The target is TraW, a type-F conjugative transfer system protein from Vibrio harveyi.

Target sequence: QRVKESIENPPPVEGLTSTTNPRTFYVDPSIVIPKDIVVPATGQVIAKAGTKVNPFDSRTWPKADGKDILPKFELSKVLVFFDARDAQQRRFASEYRNDKPIKWVLTAGSPNQMATLLDARIYFAQDGFLTSRLNITHVPAIAYQEGTRWRIDEVNVSDLQPLEI

Starting minibinder sequence: NEDIVKIYKALVELMRMVAQAIKEARDGRDTRGTRREAKRIADRLERQIKEMEDDDDGELVKFLRDLLELLQLLIDIDFDDDDD

Computed backbone of the complex, before any changes:
């Protein structure tokens, strides 16, 4: 009962605001290997300390047995983060178009209401994991892969007509 | 540590499976089987990494956890698997 209510009205992601000074910034998704990984039986170093592993750059991926060109990792979607409680952000989402498929990610408000409004599947940035990973502190924000990095475009919606629901 | 090496190699294979799913999507093929298998493997590795909480190589355990979390994030984004 209380669990069902929580699912239908997820806790808002904390620490997010709108902005009238939108920025574009980049996030390196790389994780750094902190110490040599050594096979105990042979002493072979299979991963070297200081090496970056970038999921957007398969050339950085660790190799099993030192072989194979891996498939290129290319995200096909654009992520659009917004706060559905904000009528201007709802207007933005209702009008936003992209040649790439859009993955809608709410930071607050009702996923069911937005699924109806946008006629689309709605995701939620539960517990702020995704927004924290992408250093998102202002919404709406548009995130997509640009080369080997995330590109994040903040959006100013202060001039948009509110969309009441 | 033998467990660290084993888990690291499994994470490398998981990365290959995620990339495979993306390639399948670009080629117009069904990715649901590959993604489901990748999620199953990720869940298993998550449990295995949790069992290593007080390992002497805490830095490496944290690295393995961070890499798995990143791969789980990429799987959850569900690139090109919306058939709607």
């Amino acid at each position: 009962q209380r669990v069902k209510e929580s699912i239908e009205n997820p806790p808002p992601v904390e620490g997010l605001t709108s902005t009238t000074n939108p920025r574009t910034f980049y996030v390196d998704p790389s994780i750094v290997i902190p110490k040599d990984i050594v096979v105990p039986a042979t002493g072979q170093v299979i991963a070297k300390a200081g090496t970056k592993v970038n999921p957007f750059d398969s050339r950085t991926w660790p190799k099993a047995d030192g072989k194979d060109i891996l498939p290129k990792f290319e995200l096909s979607k654009v992520l659009v983060f917004f706060d559905a409680r904000d009528a201007q952000q709802r207007r933005f989402a209702s009008e936003y178009r992209n040649d790439k498929p859009i993955k809608w990610v709410l930071t607050a408000g009702s996923p069911n209401q937005m699924a109806t409004l946008l006629d689309a599947r709605i995701y939620f940035a539960q517990d702020g994991f995704l927004t924290s990973r992408l250093n998102i502190t202002h919404v709406p924000a548009i995130a997509y892969q640009e080369g080997t990095r995330w590109r994040i475009d903040e959006v100013n919606v202060s001039d948009l007509q509110p969309l009441e629901i | 540590n033998e467990d660290i090496v084993k888990i690291y190699k499994a994470l490398v294979e998981l990365m290959r499976m995620v990339a495979q799913a993306i390639k399948e999507a670009r080629d117009g093929r069904d990715t649901r089987g590959t993604r489901r298998e990748a999620k199953r493997i990720a869940d298993r590795l998550e449990r295995q990494i949790k069992e290593m909480e007080d390992d002497d190589d805490g830095e490496l355990v944290k690295f393995l956890r961070d890499l798995l979390e990143l791969l789980q994030l990429l799987i959850d984004i569900d690139f090109d698997d919306d058939d709607d």

All structures and outcomes described here are computed predictions, not experimental measurements.

In trial 1, introducing E2S+D57E into the starting binder, the initial baseline, gives a predicted affinity that is essentially conserved. Serine at position 2 of binder helix 1 rests against target P40 as glutamate did. At loop position 57, the longer acid keeps the salt bridge to target K35, suggesting that this pairing tolerates some variation in reach. Neither edit is carried forward.

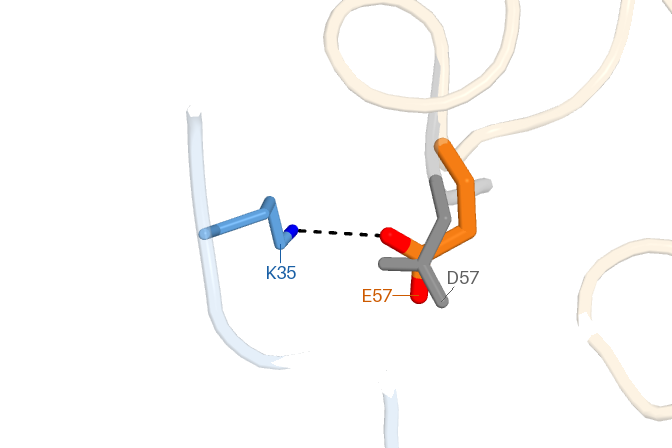
Binder edit D57E beside target K35, with the old side chain in gray, the new one in orange and the target residue in blue. In every panel, a dashed line is a polar contact in that particular model; a bond that most other predictions lack is treated as absent in the text.

In trial 2, predicted affinity for the V12R+A19V variant stays about the same. In binder helix 1, arginine 12 keeps target P62 and reaches A64, while valine 19 adds target L70 to the W61 and P71 contacts of alanine. Binder M15 loses target V53 and binder D66 loses target I31, which may offset what the larger side chains gain. The baseline is unchanged.

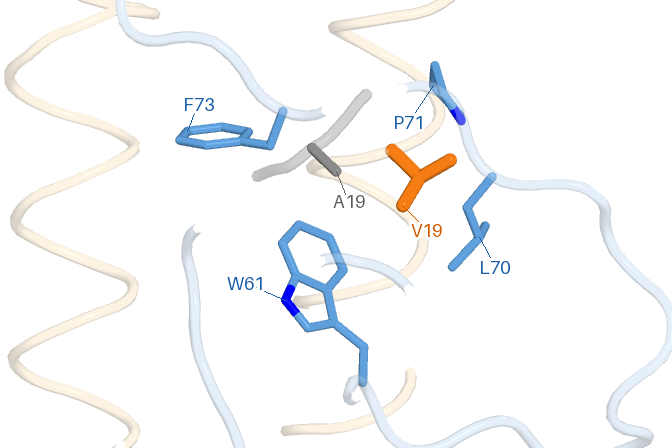
Binder edit A19V among target W61, L70, P71 and F73.

For N1V+D66Q, trial 3 computes largely unaltered binding. The binder's N-terminal asparagine only grazes target P40, and valine finds no lasting partner. In helix 3, glutamine 66 lies against target I31 just as aspartate did, a contact that presumably has no need of a charge. Both edits are set aside.

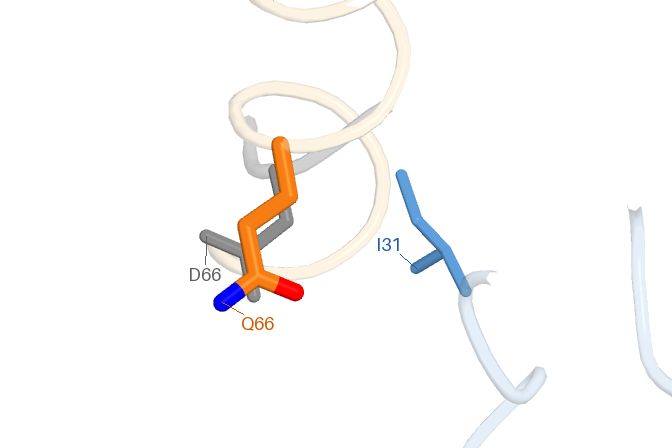
Binder edit D66Q next to target I31.

In trial 4, E2L gives a modelled affinity close to that of the baseline. Leucine takes over the contact with target P40, and binder I77 picks up target L75. Although a nonpolar side chain suits a proline ring, glutamate, serine and leucine all meet it with no evident preference. E2L is not retained.

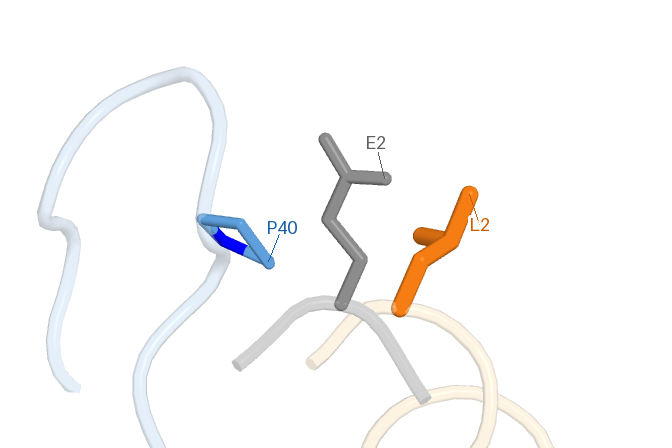
Binder edit E2L next to target P40.

In trial 5, predicted affinity for the V12T+L70E variant goes up. Threonine 12, similar in shape to valine, keeps the contact with target P62. In binder helix 3, position 70 gives up packing against target I31 and P55 and forms a salt bridge with target R133. Binder I22 also gains target L75, and binder F63 and L67 both reach target V53. The new charge pair is a plausible cause, but neither edit is tested alone. Both enter the new baseline.

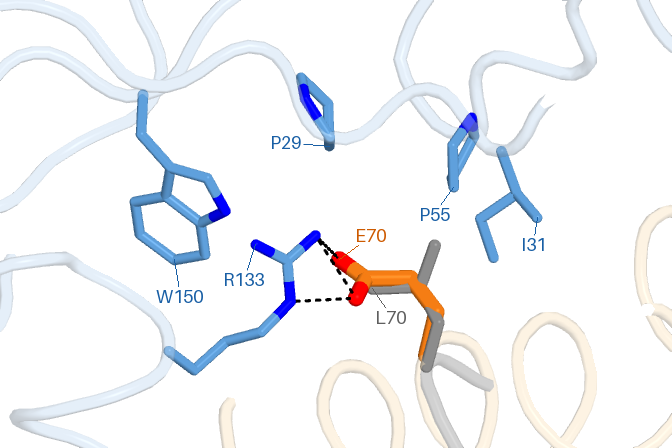
Binder edit L70E with target P29, I31, P55, R133 and W150.

Computed binding for R16Y+D66S, in trial 6, is about level with this baseline. Arginine 16 in binder helix 1 only brushes target W61, I69 and P71, whereas tyrosine lies against target W61, A64, K67 and P71 and hydrogen-bonds to the backbone of P62. Serine 66 still meets target I31, but binder L67 loses target V53. The fuller contact at position 16 yields no net gain in this pair, and neither edit is kept.

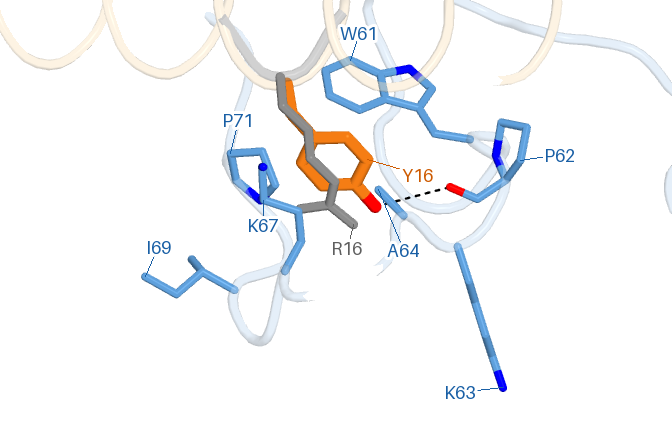
Binder edit R16Y with target W61, P62, A64, K67, I69 and P71.

Introduced in trial 7, E59A leaves the expected affinity conserved. Alanine in binder helix 3 touches target P34 as glutamate did, so the carboxylate appears dispensable. Elsewhere, binder D80 gains a hydrogen bond to target Y123, and binder I22 parts from target L75. The baseline stands.

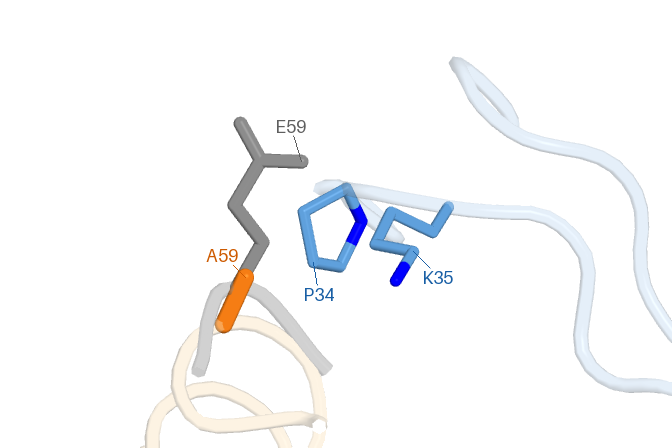
Binder edit E59A beside target P34 and K35.

In trial 8, predicted affinity for the E59R+F63Y variant goes down. Arginine 59 still meets target P34 but brings a positive charge close to target K35. Tyrosine 63, a turn along helix 3, keeps target I31, V32, I33 and P34 but loses V53, as does binder L67. Among other shifts, binder I22 loses target L75, and binder D80 switches its salt bridge from target K77 to R121. Charge repulsion, a hydroxyl on a nonpolar surface, or both may be responsible. Both edits are discarded.

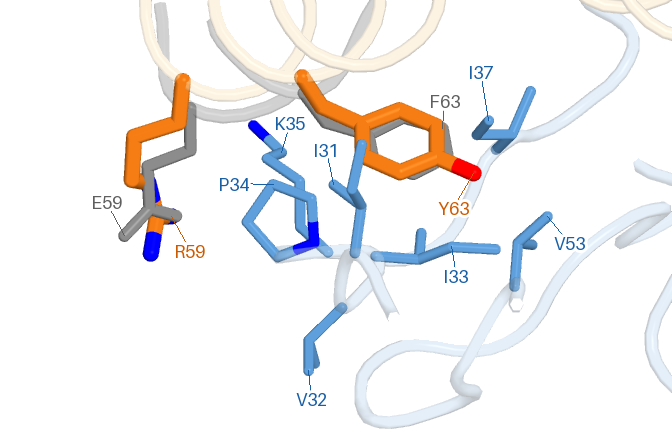
Binder edits E59R+F63Y with target I31, V32, I33, P34, K35, I37 and V53.

For R16F, trial 9 computes essentially unaltered binding. Phenylalanine replaces the glancing contacts of arginine with packing against target W61, K67 and P71, while binder R26 trades its salt bridge with target E74 for a hydrogen bond to that residue's backbone. As with tyrosine, a ring seems to fit here without adding much. R16 stays in the baseline.

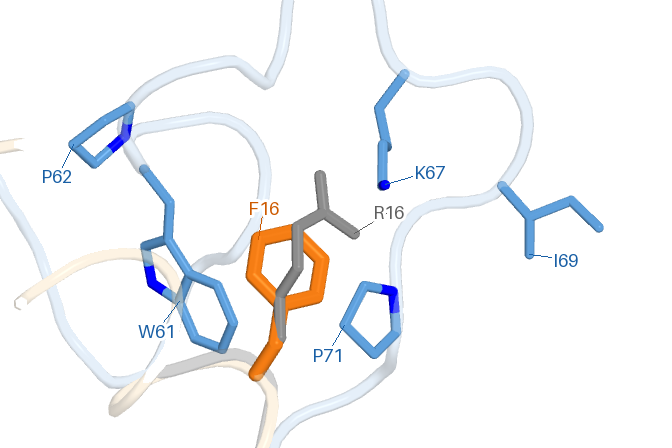
Binder edit R16F with target W61, P62, K67, I69 and P71.

In trial 10, L74R gives a predicted affinity that is roughly conserved. Leucine in binder helix 3 sits among target P55, F56, F73 and L75. Arginine keeps F73 and L75, loses F56 and hydrogen-bonds to the backbone of P55. Its aliphatic stem may stand in for leucine while its tip finds a polar partner. Contacts elsewhere are both gained and lost, and the edit is not adopted.

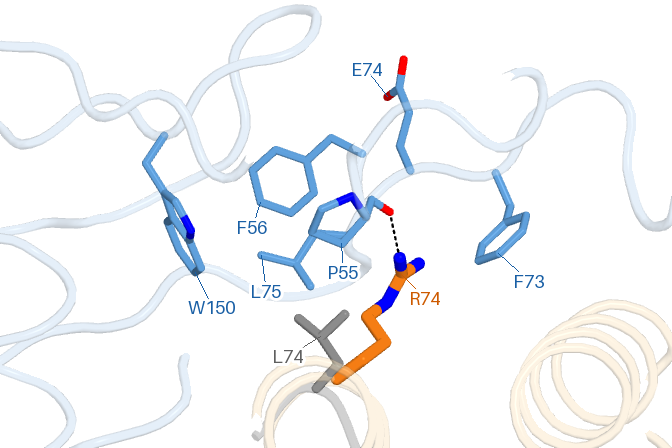
Binder edit L74R with target P55, F56, F73, E74, L75 and W150.

In trial 11, predicted affinity for the Y8F+D80P variant holds about steady. Phenylalanine 8 in binder helix 1 covers the same target I37, I46, A47 and P62 as tyrosine, implying that the ring matters more than the hydroxyl. In the binder's acidic tail, proline 80 gives up the salt bridge to target K77 and only skims the surface. The baseline remains as it was.

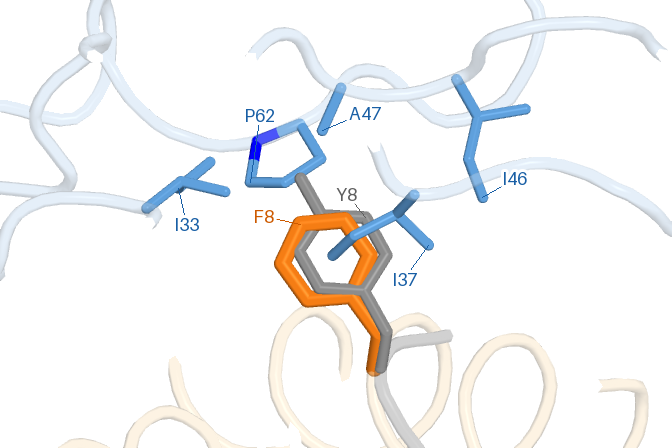
Binder edit Y8F among target I33, I37, I46, A47 and P62.

Computed binding for I22R, in trial 12, shows no clear change. Isoleucine in binder helix 1 leans on target F73 and L75, whereas arginine lies along target E74 and S76 and hydrogen-bonds to the backbone of E74. Polar contact may thus compensate for lost nonpolar packing. The salt bridge to target K77 meanwhile passes from binder D80 to D81. The edit is dropped.

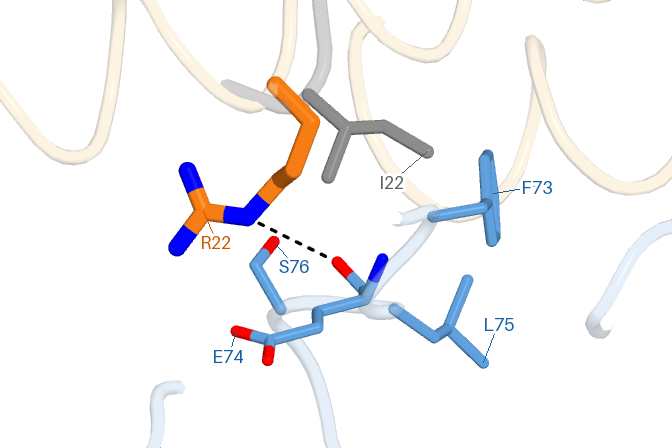
Binder edit I22R beside target F73, E74, L75 and S76.

Introduced together in trial 13, I22W+D83S give a modelled affinity similar to the baseline's. Tryptophan 22 keeps target F73 and exchanges L75 for E74, hydrogen-bonding to its backbone as arginine did. Serine 83 just reaches target R121, where aspartate had no stable partner. Position 22 appears to accommodate quite different side chains, but neither edit is carried forward.

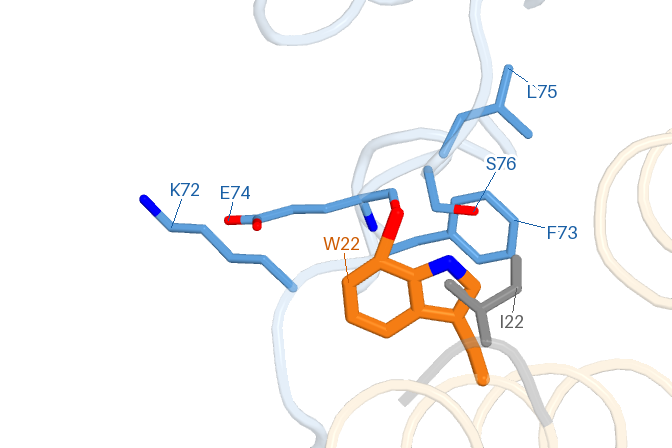
Binder edit I22W with target K72, F73, E74, L75 and S76.

In trial 14, predicted affinity for the D80Y variant stays about the same. The salt bridge to target K77 disappears, and tyrosine makes only slight contact with target R121. Together with the proline variant, this suggests that an acid at binder position 80 is not essential, perhaps because its neighbours are also acidic. The baseline keeps D80.

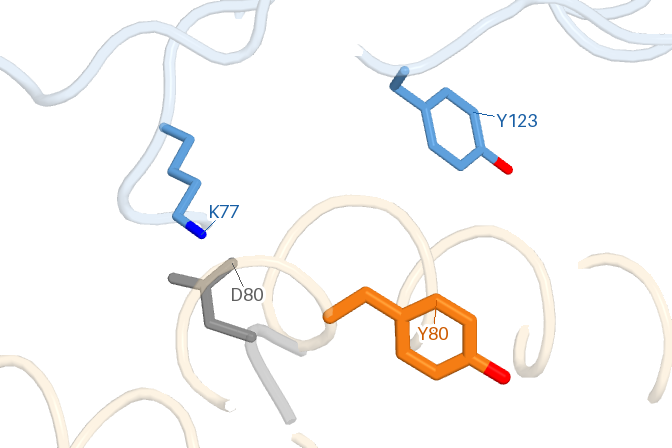
Binder edit D80Y near target K77 and Y123.

For E59Q, trial 15 computes practically unaltered binding. Glutamine keeps target P34 and also touches K35. Glutamate, alanine and glutamine therefore seem interchangeable at binder position 59, so simple loss of the acid is unlikely to explain trial 8. The edit is not taken up.

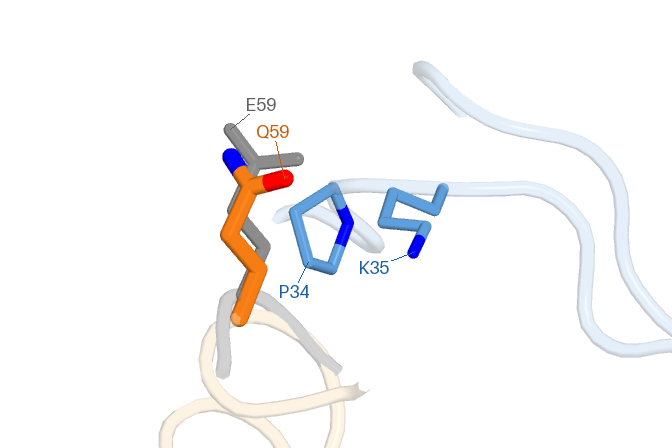
Binder edit E59Q beside target P34 and K35.

In trial 16, E69D gives a predicted affinity that is improved. Glutamate in binder helix 3 forms a salt bridge with target R2, whereas the shorter aspartate has no persistent target contact. Binder L71 gains target P55, while binder A19 loses target P71 and binder L74 loses target L75. These contacts do not readily explain the gain. E69D joins the baseline.

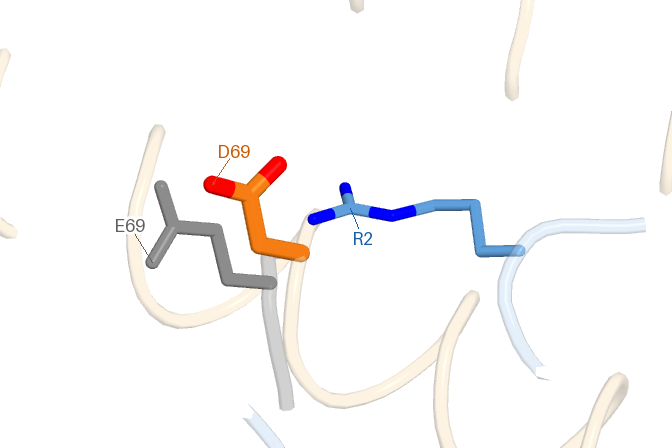
Binder edit E69D with target R2.

The best design overall carries V12T+E69D+L70E. It is predicted to bind more tightly than the starting design, and its interface is modelled with confidence.

Final sequence: NEDIVKIYKALTELMRMVAQAIKEARDGRDTRGTRREAKRIADRLERQIKEMEDDDDGELVKFLRDLLDELQLLIDIDFDDDDD

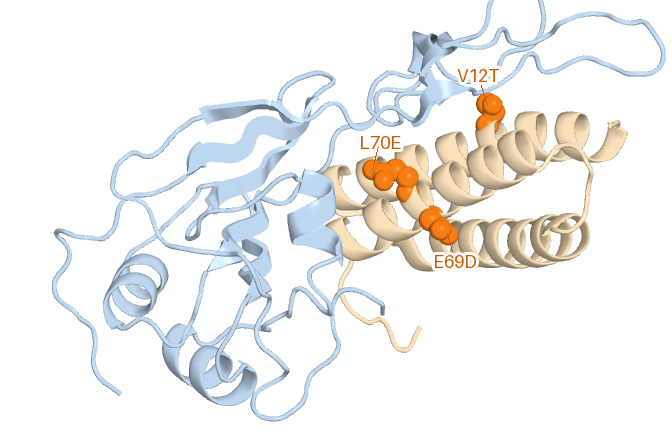
The whole final complex, with the target in pale blue, the binder in pale orange and the side chains of V12T+E69D+L70E as orange spheres.

The predictions favor a binder that presents two largely nonpolar helical faces to TraW. On helix 1, an aromatic ring at position 8 covers target I37, I46, A47 and P62, binder M15 meets target V53 and W61, and binder V18, A19 and I22 gather around target F73. On helix 3, binder L60, F63 and L67 cover the target surface around I31, P34, I37 and V53, while binder L71, L73, L74 and I77 extend the packing to target P55, F56, L79, L130 and W150. Most of these positions are never edited, so their importance is inferred from the modelled contacts.

Around this core, the favored design places acids opposite basic target residues: binder D57 with target K35, binder E70 with target R133, and the tail near target K77, K103 and R121. The predicted gains come with glutamate at 70 paired with threonine at 12, and with aspartate in place of glutamate at 69. Binder positions 2, 16, 22, 66 and 80 tolerate varied side chains, and 74 accepts arginine, but added bulk or contact at these sites brings no clear predicted benefit. The combination to avoid is arginine at 59, close to target K35, with tyrosine in place of the nonpolar phenylalanine at 63.